The target is a bacterial DUF116 domain-containing protein, and the binder is a nanobody; both are numbered sequentially along the chains shown.

Target sequence: MLFSSFKKDTKEGLQRTIIRLNNGLVLREGHRTKKILLLLPHCLQIDKCDIRITHNIYNCKRCGRCEIKDLINIADEYNLNLSIATGGTLARKIVMEVRPDAIVAVACERDLSSGIVDIYPMPVIGIPNERPYGPCFNTQVDLKRVNEAILSLCKDVI
Starting nanobody: QVQLVESGGGSVQAGGSLRLSCAASGSISSILAMGWYRQAPGKQRELVAAIYDDGRTKYADFVKGRFTISRDNAKNTVYLQMNSLKPEDTAVYYCKAAIEGDDVYYLIVRYWGQGTQVTVSS

Structure prediction before any mutation:
């Protein structure tokens, strides 16, 4: 699969470019958005946790073994809508039900770039997850980036 | 990687004028906005004025037309023309810049200057 390897690297580069350009456009608008949805992938939950959070993230016991606790704390601090999506279809349903003014979405580059296009013109700030153990498994996110994205939507850029 | 250097502060009699400057230097990608905050002793830091990359300006209510913010894009410099100064304007004035991050996904990095003292005597 020689072309698959080259196309994968080029495709990720394009996906990152789409995310960067999109986030830049959202930043320049200087939002004071009232209803924000923080949309998370399930793979942020540590694999050893048996608590089912996909339908209610507040089932989390906040033990601190993964970043779900910290993301719940951020959502509470800013009074955000907070949901976990296991795929694009569920993500779309959540957005249609919540009807937010803007979205902060954590996902891989592929899902972010696809989701940004699919949800247009809804403002989305995409934050790629970190994948130290490979895709879809015990992923992580830079919490500082999540905070900054929320602030960009809640407050003036300055 | 970005430094903000304020200048133009000092002492002035009530009714006088001062012009503050703030030059941004370093690894500057794209400046989204620049502005001025002030902090009087015992008070919280508050916005005075801001100017955005599209040319929009924003002023605090207490400015009441006395101050004008402007920018020289070629020099990455913002100015605050302060006219009809009052003793209540006495504060440390801080430059702030909001700059697009240089990480592919990072959105905004915010920088503060070290501040310049403005003192308005009766």
């Amino acid at each position: 699969m020689l072309f698959s390897s080259f196309k994968k690297d080029t495709k990720e580069g394009l996906q990152r470019t789409i995310i960067r350009l999109n986030n830049g456009l959202v930043l320049r608008e200087g939002h004071r958005t009232k209803k924000i949805l923080l949309l998370l992938p399930h793979c942020l939950q540590i694999d050893k946790c048996d608590i089912r959070i996909t339908h209610n993230i507040y089932n989390c016991k906040r033990c601190g073994r993964c970043e779900i606790k910290d993301l719940i704390n951020i959502a509470d601090e800013y009074n955000l809508n907070l949901s976990i999506a296991t795929g694009g279809t569920l993500a779309r349903k959540i957005v249609m039900e919540v009807r937010p003014d803007a979205i902060v979405a954590v996902a891989c580059e592929r899902d972010l770039s696809s989701g940004i296009v699919d949800i247009y013109p809804m403002p989305v700030i995409g934050i790629p997850n970190e994948r130290p153990y490979g895709p879809c498994f015990n992923t992580q996110v830079d919490l500082k980036r999540v905070n900054e994205a929320i602030l960009s939507l809640c407050k003036d850029v300055i | 990687q970005v430094q903000l250097v304020e200048s133009g502060g000092g002492s002035v009699q009530a009714g006088g004028s001062l012009r503050l400057s703030c030059a941004a230097s370093g690894s500057i990608s794209s400046i989204l906005a620049m502005g001025w905050y002030r902090q009087a002793p015992g008070k919280q830091r508050e916005l005075v004025a801001a100017i955005y990359d599209d040319g929009r300006t924003k002023y605090a209510d207490f400015v009441k037309g006395r101050f004008t913010i402007s920018r020289d894009n070629a020099k990455n410099t913002v100015y605050l023309q302060m006219n009809s100064l009052k003793p209540e304007d006495t504060a440390v004035y801080y430059c702030k810049a909001a700059i697009e991050g240089d990480d592919v996904y990072y959105l905004i990095v915010r920088y503060w200057g070290q501040g310049t003292q403005v003192t308005v005597s009766s």

Every structure and every outcome described here comes from computational prediction, not from measurement at the bench.

The first mutant is L32N, in the first of the nanobody's three binding loops (CDR1). In the starting sequence, Leu32 rests against the target's Leu27, Arg28 and Val157. The likely effect of L32N is that binding gets weaker, so leucine stays. The model finds no dependable placement for Asn32. A plausible reason is that a polar amide is a poor replacement for a greasy side chain beside Leu27 and Val157.

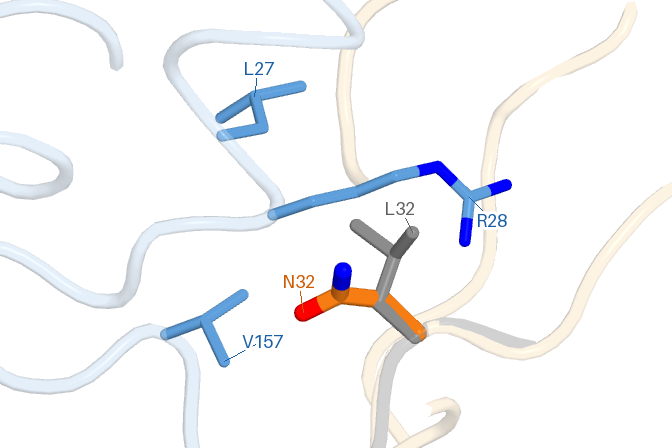
L32N laid onto the earlier design's pose, near target residues Leu27, Arg28 and Val157, with the old side chain in gray, the new one in orange and the target in blue. In every panel, a dashed line is a polar contact in that particular model; a bond that most other predictions lack is treated as absent in the text.

Next comes E100R, in the long third loop (CDR3). Glu100 sits at the edge of the interface, only grazing the target's Arg20 and Arg28. The predicted effect on the binder's hold on the target: looser. Glu100 is kept. Arg100 has no reliable modelled position, and the likely problem is charge, since the substitution puts a positive side chain near two arginines.

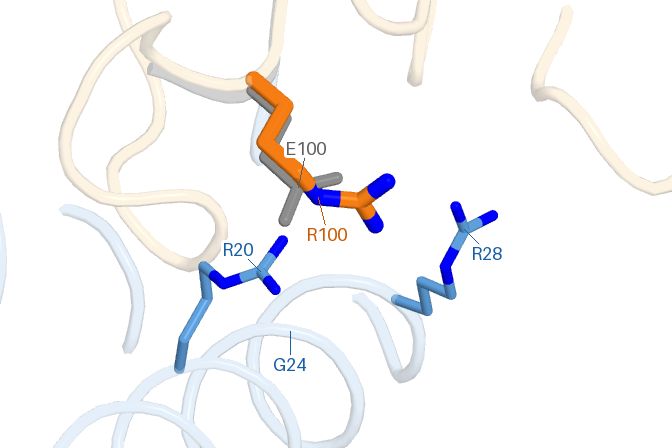
E100R laid onto the earlier design's pose, with target residues Arg20, Gly24 and Arg28.

A50M enlarges a small residue in the second loop (CDR2). Ala50 touches the target's Ile158. The computed verdict on this variant is destabilizing for binding, and the parent sequence stands. No trustworthy pose emerges for Met50. Size may be the trouble: methionine needs much more room than alanine.

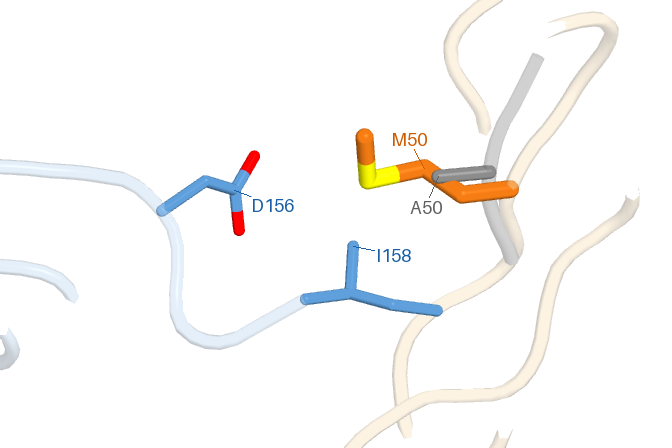
A50M beside target residues Asp156 and Ile158.

I108K returns to CDR3, where Ile108 packs against the target's Leu27 and Val157. With I108K, the hold of the binder on the target is predicted to loosen, and isoleucine remains. The model cannot place Lys108 with confidence. A charged side chain probably pays a price for replacing a hydrophobic one next to leucine and valine.

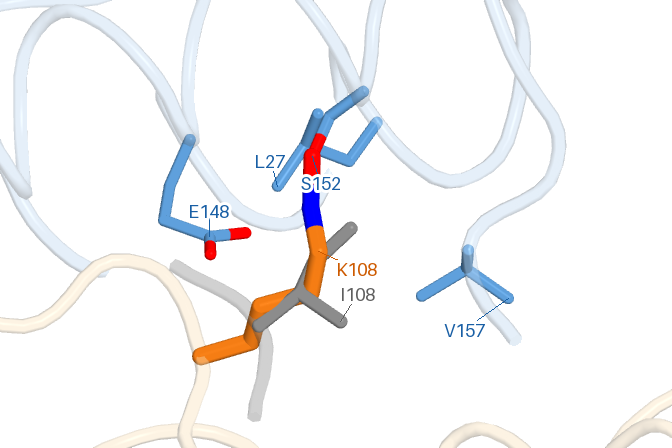
I108K with target residues Leu27, Glu148, Ser152 and Val157.

S30N is a modest change in CDR1. Ser30 hydrogen-bonds to the target's Arg28. The predicted call on S30N is worse, so serine stays. Asparagine is also polar and could in principle hydrogen-bond, but its pose is too uncertain to interpret, and the contacts do not explain the result.

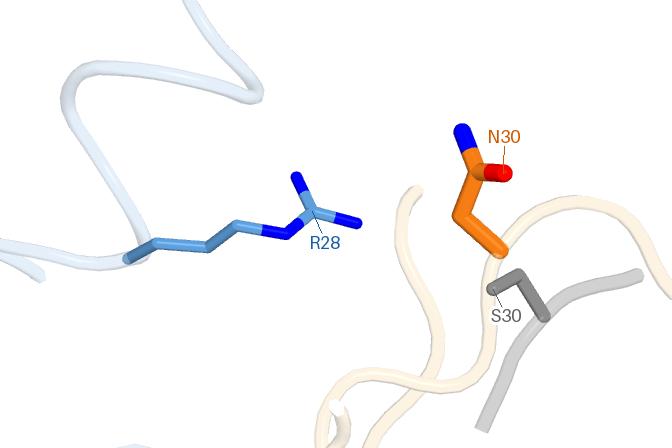
S30N next to target residue Arg28.

S30H tests the same position, again replacing the serine that hydrogen-bonds to Arg28. Put simply, S30H is predicted to make this binder stick to the target much more tightly. It is carried forward, and His30 joins the parent sequence. The new side chain packs on Arg28 instead of hydrogen-bonding to it, and the binder's Glu100 now packs on Gly24. There are losses too: Tyr52 leaves Val157, and the salt bridges from Asp53 to Arg28 and from Asp103 to Arg145 disappear. Histidine's flat aromatic ring may suit the face of an arginine, something neither serine nor asparagine can offer.

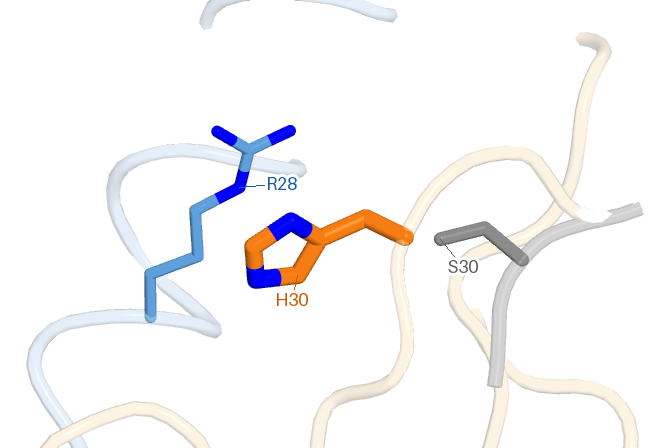
S30H at target residue Arg28.

Y52T/E100Q/L107D changes three residues together. In the parent sequence, Tyr52 hydrogen-bonds to the target's Asp156 and packs on it and Ile158; Glu100 forms a salt bridge with Arg28 and touches Gly24; Leu107 nestles among Asn23, Leu27, Ile125 and Ala149. The likely effect of the trio is that binding gets weaker, and none of it is kept. The whole pose shifts. Thr52 touches Lys155 instead, Gln100 makes only glancing contact, and Asp107 has no steady partner. Placing an acid where leucine sat among largely nonpolar neighbors is a likely contributor, but the three effects cannot be separated.

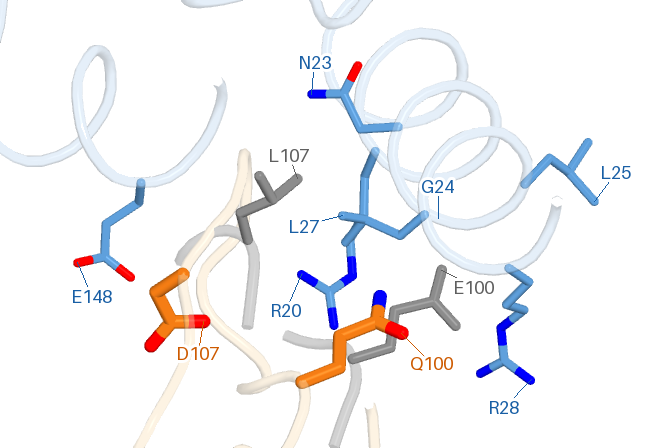
L107D and E100Q with target residues Arg20, Asn23, Gly24, Leu25, Leu27, Arg28 and Glu148.

Y52F/D53E/A98M is another triple. Tyr52 has the contacts just described, Asp53 hardly meets Arg28, and Ala98 in CDR3 packs on the target's Val157. The predicted effect on the binder's hold: much looser. The parent sequence is unchanged. Phe52 still packs on Asp156 but, lacking a hydroxyl, loses the hydrogen bond. Glu53 finds no steady contact, and Met98 moves to Lys155 and Ile158. The pose shifts again, and both His30 and Leu32 lose Arg28. The lost hydrogen bond and the bulkier Met98 may each matter, though nothing here isolates either.

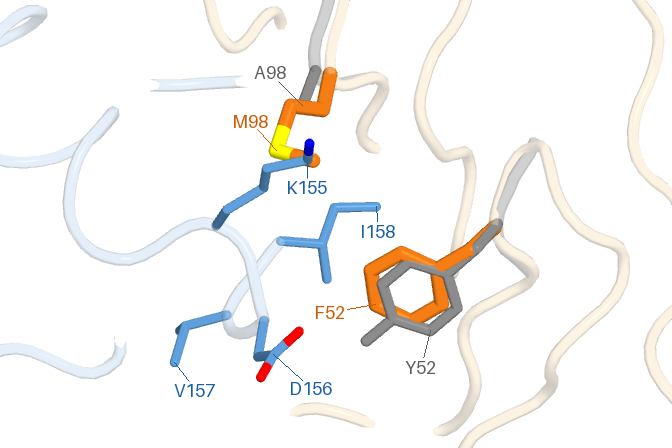
Y52F and A98M near target residues Lys155, Asp156, Val157 and Ile158, with the old binder laid onto the new pose.

A50W/K58R/Y105Q spans two loops. Ala50 lightly touches Ile158, Lys58 forms a salt bridge with the target's Asp156, and Tyr105 hydrogen-bonds to Arg16, packs on Arg145 and bonds to Arg145 through its backbone. The computed verdict on this variant is destabilizing for binding, so all three substitutions are dropped. Some local contacts actually grow: Trp50 hydrogen-bonds to the backbone of Val157 and packs on Ile158, while Arg58 keeps the salt bridge and also reaches Ile158. Gln105, however, retains only the backbone bond, and Ala33 and Tyr37 both lose Ile158. Trp50's bulk may disturb its surroundings, but the combination hides each residue's share.

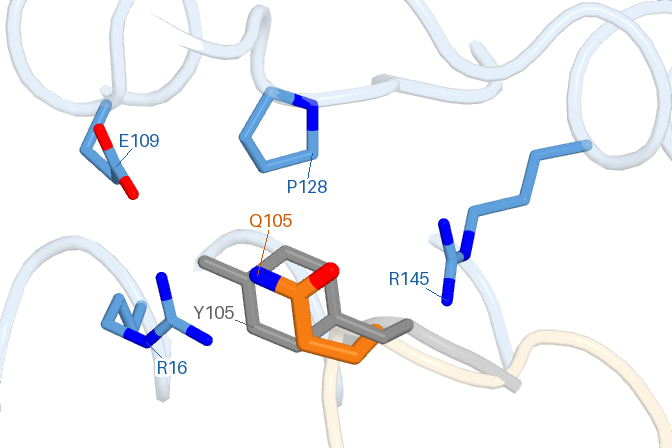
Y105Q with target residues Arg16, Glu109, Pro128 and Arg145.

L32I swaps one hydrophobic residue for another of the same size. Leu32 currently packs on the target's Leu27 and Arg28. With L32I, the hold of the binder on the target is predicted to loosen greatly, and leucine stays. Ile32 touches Val157 but gives up both Leu27 and Arg28, and Glu100 drops its contact with Gly24. Hydrophobicity alone seems insufficient here; the shape of leucine probably matters as well.

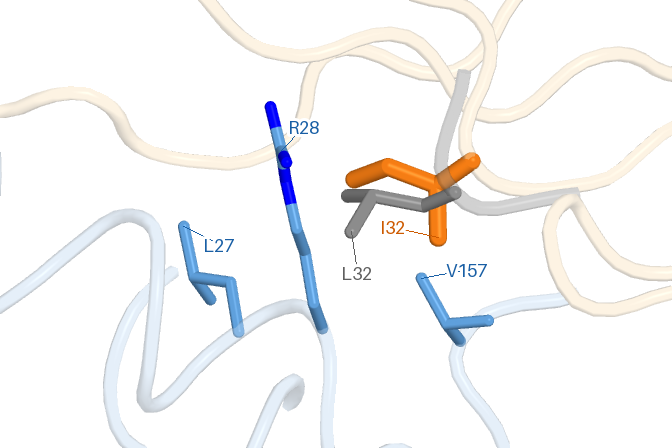
L32I near target residues Leu27, Arg28 and Val157.

K58R/Y105D/L107E alters Lys58, with its salt bridge to Asp156; Tyr105, with its contacts to Arg16 and Arg145; and Leu107, in its pocket of Asn23, Leu27, Ile125 and Ala149. The predicted call on the trio is far worse, and nothing is carried forward. None of the three new side chains has a dependable pose. Glutamate in leucine's largely nonpolar setting is a reasonable suspect, but only a suspect.

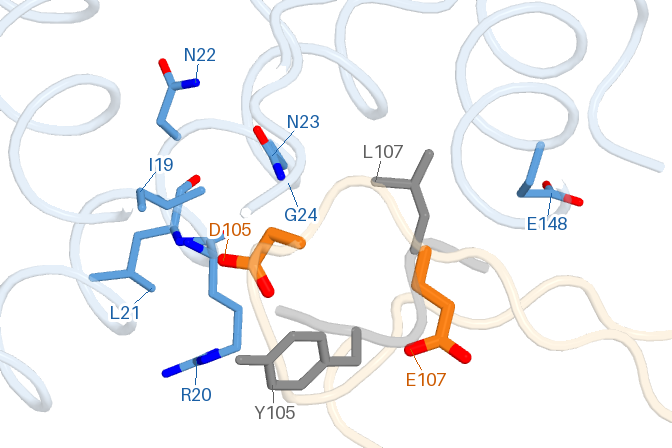
Y105D and L107E laid onto the earlier design's pose, with target residues Ile19, Arg20, Leu21, Asn22, Asn23, Gly24 and Glu148.

H30T removes the histidine that packs on the target's Arg28. Put simply, H30T is predicted to make this binder stick to the target far less tightly, so His30 remains. Thr30 has no confident placement. Like serine and asparagine, threonine has no aromatic ring to lay against the arginine, which may be the cost.

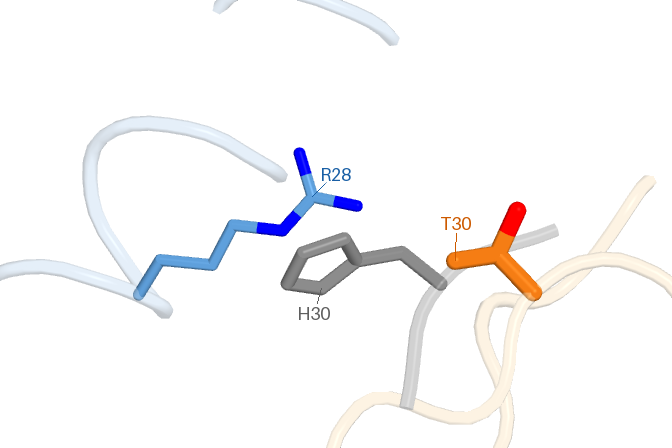
H30T at target residue Arg28.

Y105D now appears alone, replacing the tyrosine that hydrogen-bonds to Arg16 and packs on Arg145. The likely effect of Y105D is that binding gets stronger, and Asp105 enters the parent sequence. It forms salt bridges with both Arg16 and Arg145 while keeping the backbone bond to Arg145. Nearby, Asp103 gains a salt bridge with Arg16, though Leu32 loses Arg28. A negative charge between two arginines is a sensible match. This also suggests that the earlier triple containing Y105D failed because of its other substitutions or their combination.

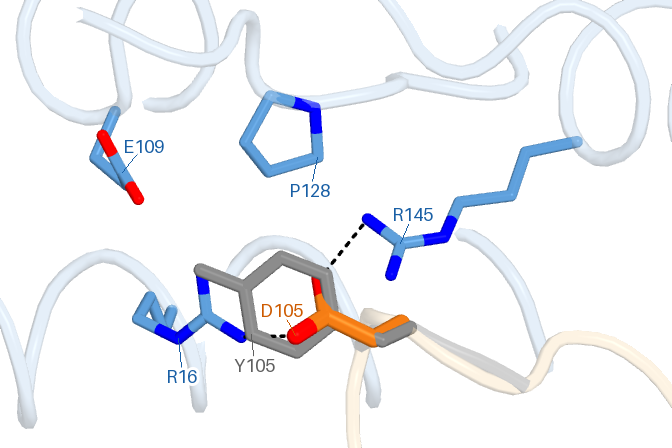
Y105D among target residues Arg16, Glu109, Pro128 and Arg145.

Y52H revisits the tyrosine that hydrogen-bonds to Asp156 and packs on it and Ile158. The predicted effect on the binder's hold on the target: tighter. His52 is carried forward. It keeps the hydrogen bond to Asp156 but loses the packing, while Glu100 gains contact with Arg28. Retaining a polar partner for Asp156 may help histidine to be tolerated, but the contacts do not show why it surpasses tyrosine.

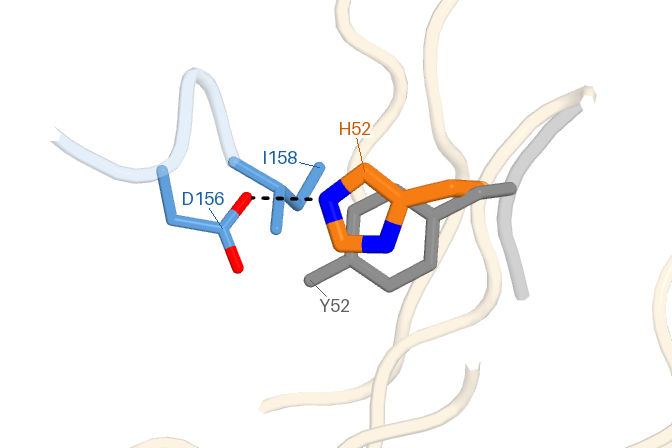
Y52H with target residues Asp156 and Ile158.

S29R/D53T/D54N changes three neighbors in CDR1 and CDR2. Ser29 and Asp54 have no steady target contacts, and Asp53 scarcely meets Arg28. The computed verdict on this variant is stabilizing for binding, so all three join the parent sequence. Arg29 packs on the target's Arg20 despite their like charges, Thr53 packs on Arg28, and Asn54 hydrogen-bonds to the backbone of Glu29. His52 swaps Asp156 for the backbone of Leu27 and packs on Arg28. The new contacts plausibly account for the gain, but the credit belongs to the group.

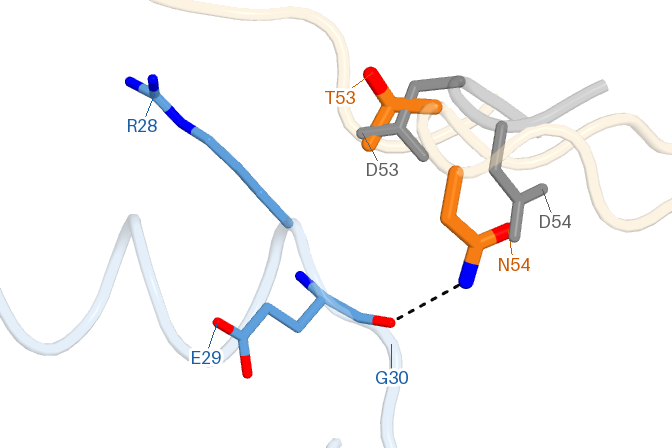
D54N and D53T with target residues Arg28, Glu29 and Gly30.

The overall best design therefore carries S29R, S30H, Y52H, D53T, D54N and Y105D, and its predicted binding is far stronger than that of the starting nanobody.

Final nanobody: QVQLVESGGGSVQAGGSLRLSCAASGSIRHILAMGWYRQAPGKQRELVAAIHTNGRTKYADFVKGRFTISRDNAKNTVYLQMNSLKPEDTAVYYCKAAIEGDDVDYLIVRYWGQGTQVTVSS

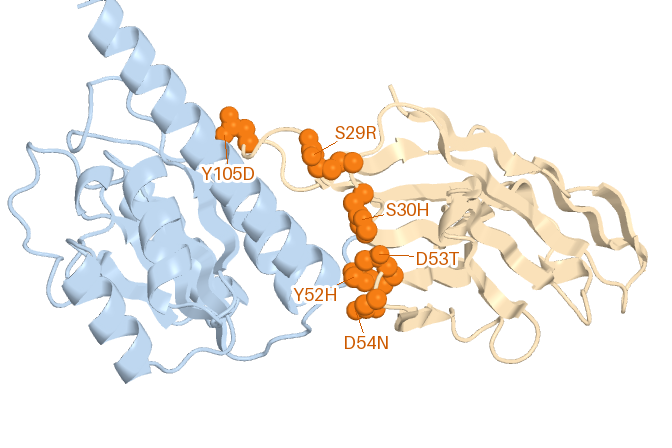
The whole final complex, with the target in pale blue, the binder in pale orange and the side chains that differ from the start as orange spheres.

What does this target want from a binder? The predictions favor hydrophobic side chains at the center: leucine at 32, and isoleucine at 108, against the target's Leu27 and Val157. Leucine also looks right at 107, although acids there were tried only alongside other substitutions. Around this core, the target's arginines favor two kinds of partner. Histidine at 30 packs on Arg28, where serine, asparagine and threonine all fare worse. Acids suit the CDR3 side: aspartate at 105 bridges Arg16 and Arg145, and glutamate at 100 pairs with Arg28.

Position 52 favors histidine over tyrosine, for reasons that remain unclear. Arg29, Thr53 and Asn54 are best treated as a set. Lys58 offers a salt bridge to Asp156, and arginine there has not been tested by itself.

The predictions advise against a positive charge at 100 or 108, a polar amide or a branched isoleucine at 32, and methionine at 50; tryptophan at 50 also fares poorly, but only in company. Positive charge is not ruled out everywhere, since Arg29 sits beside Arg20 in the best design. What counts is the immediate neighborhood of each side chain.